# Fitting a minibinder to a helix of gluconokinase

A methionine projects from a helix of gluconokinase from Actinomycetes, offering a flexible, nonpolar side chain among charged neighbours. The 76-residue minibinder considered here lays a four-stranded sheet across that helix.

Target sequence: MSGDQRPHIVVMGVTGCGKTTVAQQLSELTGHRFLDADDLHPPSNVEKMAAGIPLTDDDRAPWLAVVRDRLQELSDQGRRGVVACSALRRSYRDILRDVSAPVLFVHLTGDREVIHGRMQARSGHFMPPALLDSQFAALEPLGADEFGVVLDVAPAPEMIARAAVEYLHEERKVATQ

Starting binder: RRELVLSVAEAKRLARAELRRRYPDPIESERETVDGDLVIVTARIRRRPPTLVVFAAARDGEPPEEVLEVEPRPAR

The two are predicted to dock like this:
Amino acid sequence: MSGDQRPHIVVMGVTGCGKTTVAQQLSELTGHRFLDADDLHPPSNVEKMAAGIPLTDDDRAPWLAVVRDRLQELSDQGRRGVVACSALRRSYRDILRDVSAPVLFVHLTGDREVIHGRMQARSGHFMPPALLDSQFAALEPLGADEFGVVLDVAPAPEMIARAAVEYLHEERKVATQ
Amino acid sequence: RRELVLSVAEAKRLARAELRRRYPDPIESERETVDGDLVIVTARIRRRPPTLVVFAAARDGEPPEEVLEVEPRPAR
């Protein structure tokens, strides 16, 4: 019998798709420790973002490595994490999955107008459509060789989170047969 | 807070009916889960390709929603 094969979970997608809410719901349902990747930026990234300066991939790589290391620390404690992280490019996901336990990517996707409307409602301010354009342009969908599932944003967050739980449950049954 | 107008049994029946309407194929396995006000029906559909579906029904009388349709990964 192999060791604990429960995956860490990364809830990914463009800004405004509901990553944090779904990740928090998954934490409640599964007992995974919730992490928000945005809380883990090094000070230099925080300073660039406060100054309105876009991050480069050289800025992101150390940040993603911190997130990965937190997932590995949880594994070392016999625990698992669920992290909200956009993870839009395959190379970012490759960094995050470089841990001893499996990592499931839950990609929240949907109609651009639905996502934009949620951003507007949550912020209480007009959100220019261009904010999403760069995110969608950067998005590299999950490859067929990546462990992940795509879930639509249209259902309520608790339904989305439960669908992810059911997917994991059914994947464990298939793996043991 | 939404008012509950359905019993758990009624919500399960509606979710199963919607599932069978959308997927007339034979069902290989089916499981039901209750999570607070939410009823979840998960089924493996015997078709090509094999298909996993998840339906969710809130007990507020709104129609059940399909929240997942995916080809499950093959067994190892």

Nothing here is measured: structures and binding effects alike are computed. Each variant is built on the best design so far, the incumbent, and compared with it. Substitutions are always in the binder, and their contact partners, such as that methionine, M159, are always in the target.

## The inner strands

The first variant combines L52M, E65G and L68F. On strand 3, L52 rests against target Y167 and E170. On strand 4, E65 grazes P155 and M159, while L68 meets L151 and Y167. Predicted affinity is much lower, and the binder cannot be placed reliably. Altered packing or a strand loosened by glycine could be responsible.

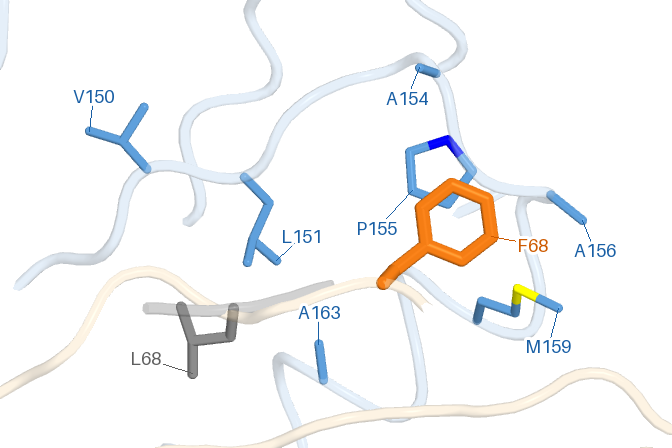
L68F overlaid on the earlier pose near target L151, P155, M159 and A163, with the old side chain gray, the new one orange and the target blue. Throughout, dashed lines are the polar contacts of just the one model drawn; the text counts only contacts that most of the models share.

Next come L4P, A56V and E62R. Only A56, on strand 3, has a steady partner, M159; the others lie in loops. The modelled interaction gets weaker. V56 still touches M159, but binder L38 no longer does, so the larger residue may disturb the packing there.

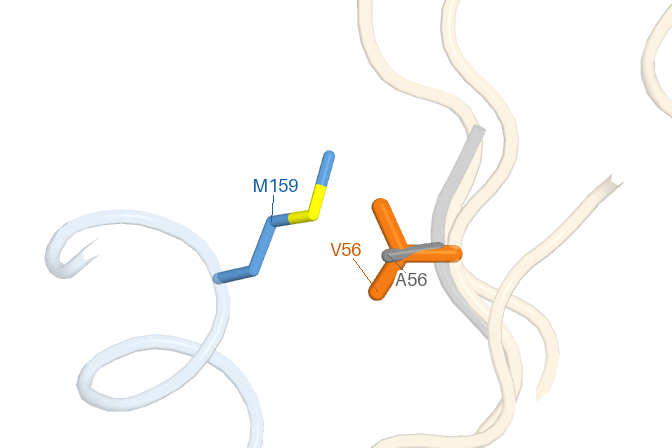
A56V beside target M159.

## The charged flanks and the sheet between them

D35E and R73V alter two salt bridges. D35, on strand 1, pairs with target R162. R73, in the tail, lies against F147 and E171, holding the latter by charge and by a backbone hydrogen bond. The predicted effect is strongly negative. E35 keeps its bridge, but V73 merely touches E171, and binder R44 loses a hydrogen bond to E170. The lost polar contacts are a plausible cause.

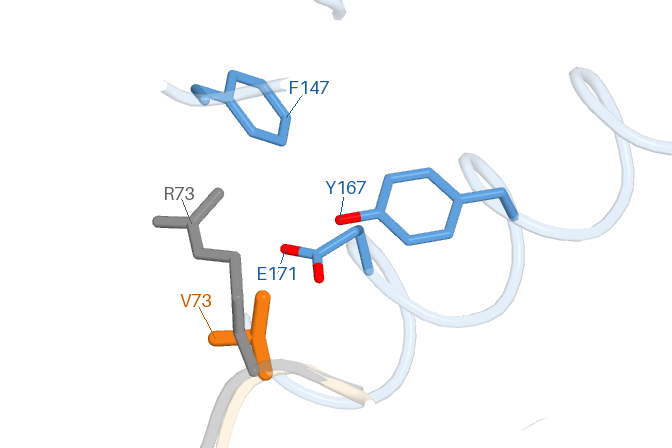
R73V with target F147, Y167 and E171.

A related variant pairs D35E with R73N, changing the same partners of R162, F147 and E171. It is predicted to bind far more weakly, with no dependable placement. Asparagine lacks arginine's reach and charge, but D35E appears in both variants and may share the blame.

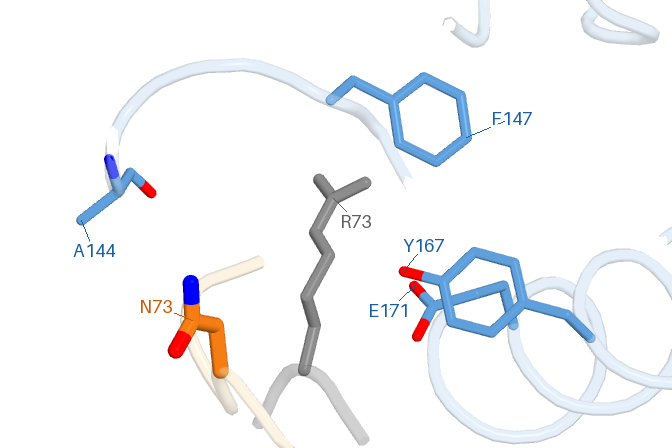
R73N overlaid on the earlier pose near target F147, Y167 and E171.

T42Y arrives with E65D and A75Y. On strand 2, T42 hydrogen-bonds to target E166 and touches E170; E65 skims P155 and M159, and A75 skims V174. The modelled interaction gets much weaker, and its geometry is uncertain. Tyrosine may be too long for a place where threonine's hydroxyl already reaches a partner.

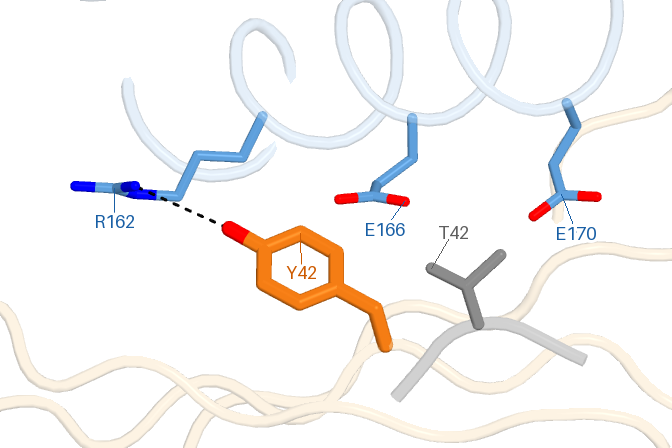
T42Y among target R162, E166 and E170.

D35Q, A56E and P74T change residues that respectively bridge to R162, contact M159 and brush V174. Predicted affinity is lower. Q35 trades the salt bridge for a hydrogen bond, while E56 stays against M159 and hydrogen-bonds to the backbone of A163. Losing a charge pair and setting a carboxylate beside methionine may outweigh the new bonds.

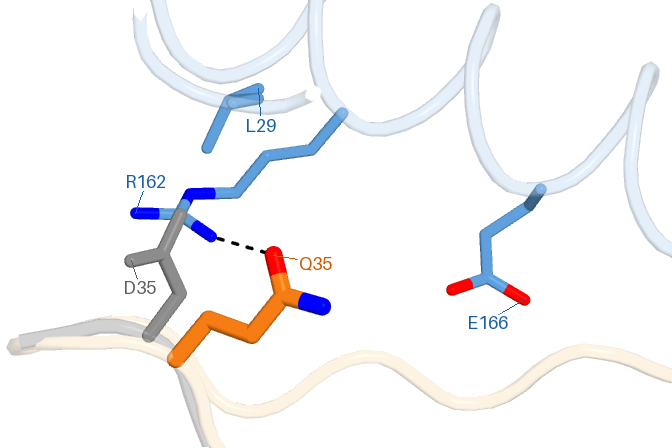
D35Q with target L29, R162 and E166.

I40F and L52H replace two central aliphatic residues: I40, on strand 2, leans on target R162 and E166, and L52 on Y167 and E170. The predicted effect is sharply negative, leaving no trustworthy arrangement to inspect. Rigid rings may fit poorly between sheet and helix.

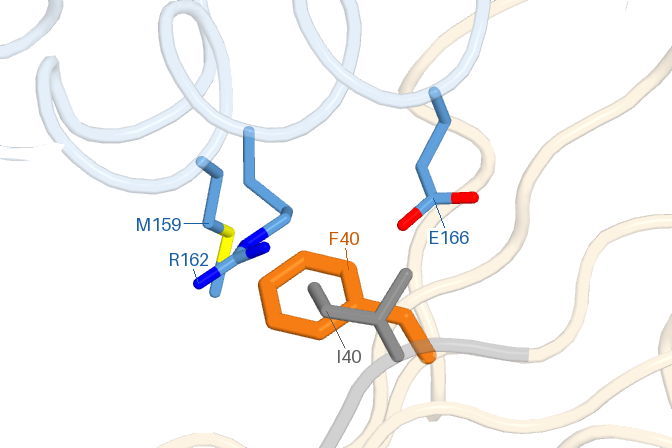
I40F near target M159, R162 and E166.

R44K and E65D both preserve charge. R44, on strand 2, holds target E170 through a salt bridge and a hydrogen bond to its backbone, while E65 lightly contacts P155 and M159. Predicted affinity is far lower. K44 keeps only the bridge, and binder T42 loses touch with E170. This suggests that arginine's branched head supplies more than charge, although E65D may contribute.

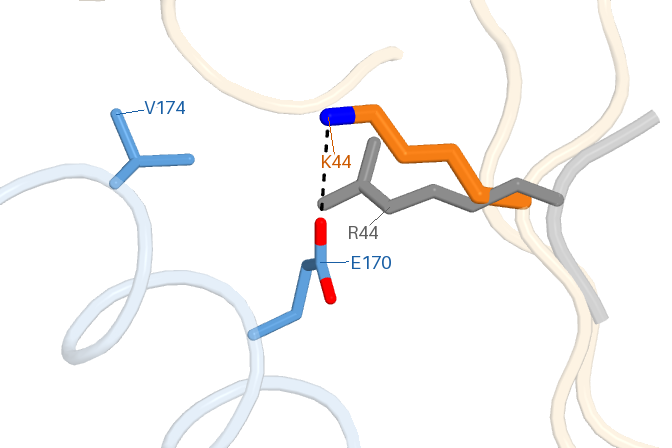
R44K beside target E170 and V174.

L52V and R73A shorten the side chains that meet Y167 and E170, and F147 and E171, respectively. The variant is predicted to bind much more weakly, and its position on the target is unresolved. Both replacements may fall short of their partners.

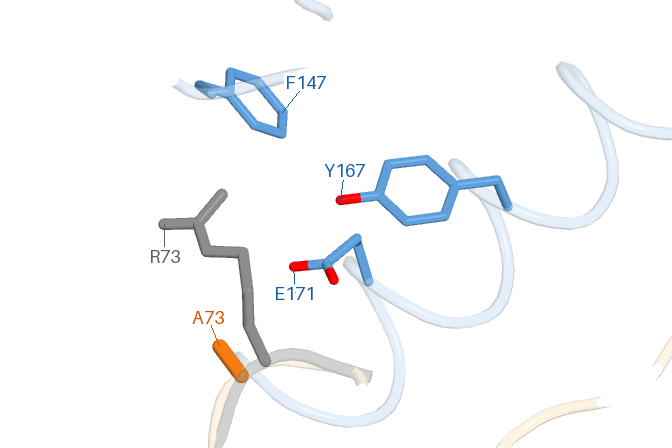
R73A with target F147, Y167 and E171.

V34A and I40V also trim side chains. V34, on strand 1, has no lasting target contact, whereas I40 lies against R162 and E166. The modelled interaction gets stronger, and this variant becomes the incumbent. V40 keeps both partners and A34 gains none, so their contacts do not explain the gain. Valine may simply sit more easily against the helix.

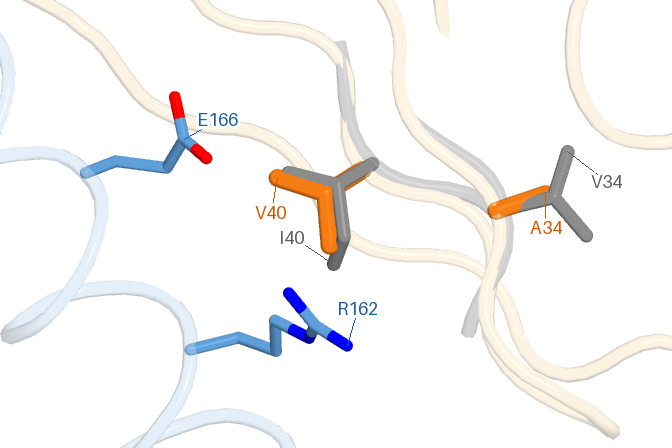
I40V and V34A, with target R162 and E166.

## The tail and the methionine patch

With V34A and I40V carried forward, the next variant adds T42R, E65I and R73K. In the incumbent, T42 engages E166 and E170, E65 rests on M159, and R73 meets F147 and E171. The predicted effect is heavily negative, and no reliable complex emerges. Arginine might seem suited to two glutamates, but like tyrosine it may be too large for position 42.

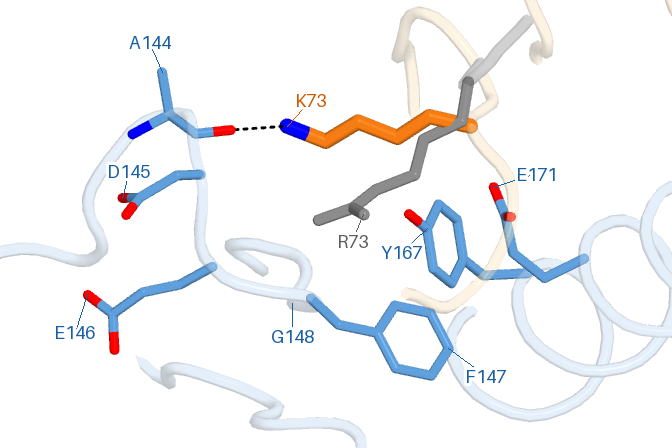
R73K near target A144, F147, Y167 and E171.

L38Q is paired with P74L. L38, on strand 2, covers target E158 and M159, while P74 now has no steady partner. Predicted affinity is much lower. Q38 retains M159 and hydrogen-bonds to R162, and L74 reaches V174. However, target E158 loses both its contact with position 38 and a salt bridge to binder R2, and binder E65 shifts from M159 to P155. A polar amide may unsettle this patch.

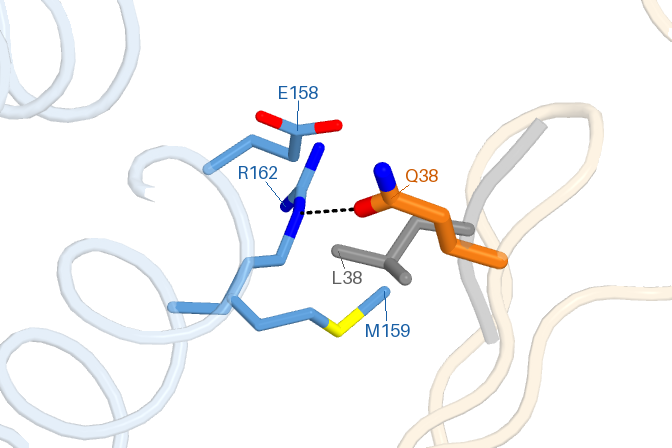
L38Q among target E158, M159 and R162.

P74E and R76N change tail residues that lack persistent contacts. The predicted effect is about neutral, and the incumbent stays. E74 only brushes V174 and N76 remains free, consistent with a tail end that contributes little.

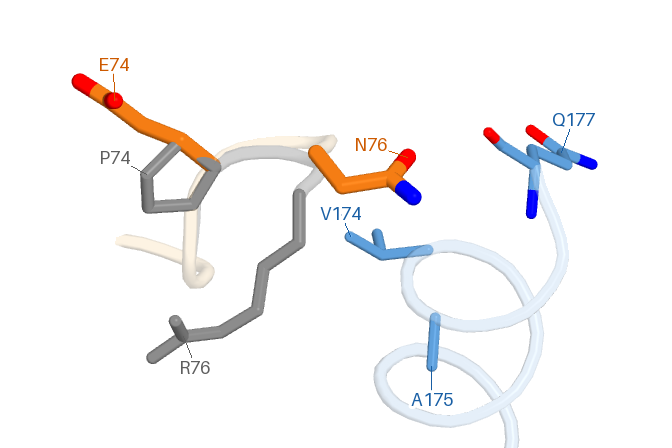
R76N and P74E near target V174, A175 and Q177.

A58F, E69R and V70H span strands 3 and 4. A58 scarcely reaches target M159, E69 has no steady partner, and V70 touches Y167. Predicted affinity is higher, and all three pass into the new incumbent. F58 spreads over A156, E158 and M159, H70 keeps Y167, and R69 stays unengaged. Binder V54 gains A163 and L68 gains V149, while R73 leaves F147 and E171 for A144. The phenyl ring plausibly fills open space beside the methionine, but its share of the gain is not isolated.

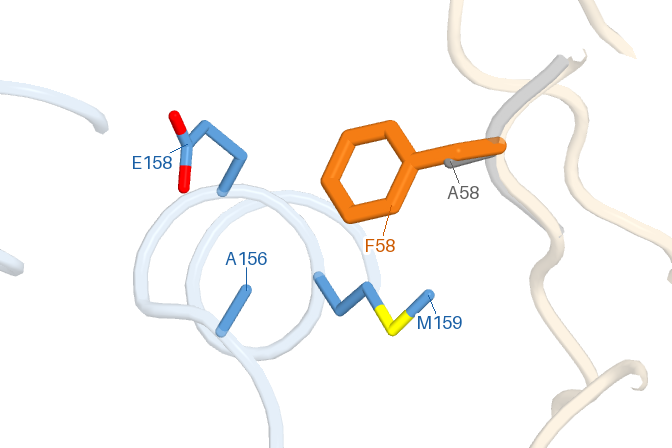
A58F with target A156, E158 and M159.

L19M and E65V alter a binder helix residue with no steady target contact and a strand residue lying on M159. Predicted affinity is essentially unchanged, so neither is kept. V65 touches both P155 and M159, and binder R73 reaches L142, but these extra contacts apparently add little.

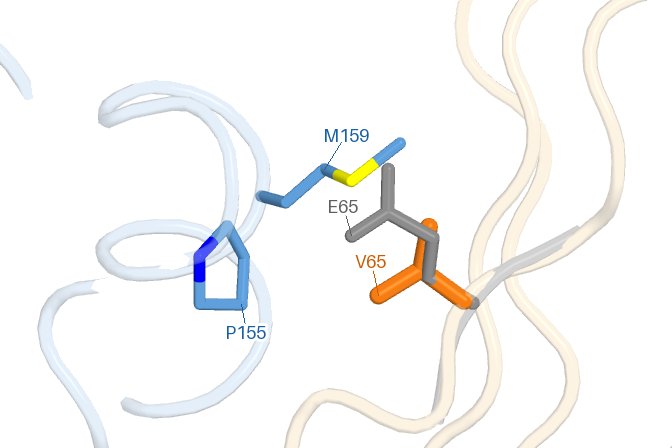
E65V beside target P155 and M159.

## The whole interface

The best design carries V34A, I40V, A58F, E69R and V70H. It is predicted to bind far more tightly than the starting design, through a confidently modelled interface.

Final binder: RRELVLSVAEAKRLARAELRRRYPDPIESERETADGDLVVVTARIRRRPPTLVVFAAFRDGEPPEEVLRHEPRPAR

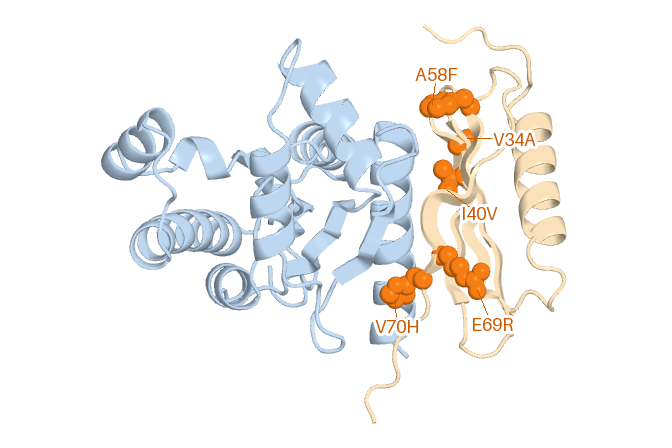
The final complex, with the target pale blue, the binder pale orange and side chains that differ from the start as orange spheres.

The predictions favor a largely nonpolar sheet with polar anchors along one side. Around target M159, that means binder L38 and V67, a small A56 and an aromatic F58. Along the helix, compact V40 and V54 face E166, while L52, L68 and H70 surround Y167. The anchors are D35 for target R162, the short hydroxyl-bearing T42 for E166, R31 for E166 and H169, and R44 for E170. Every variant replacing R73 fares much worse, although its original contacts prove dispensable.

Because the substitutions come in groups, cautions about single positions remain inferences. The predictions disfavor bulk at 40 and 42, polar residues at 38 and 56, and replacement of the leucines at 52 and 68. They also favor leaving D35 and R44 intact, even when a substitute carries the same charge.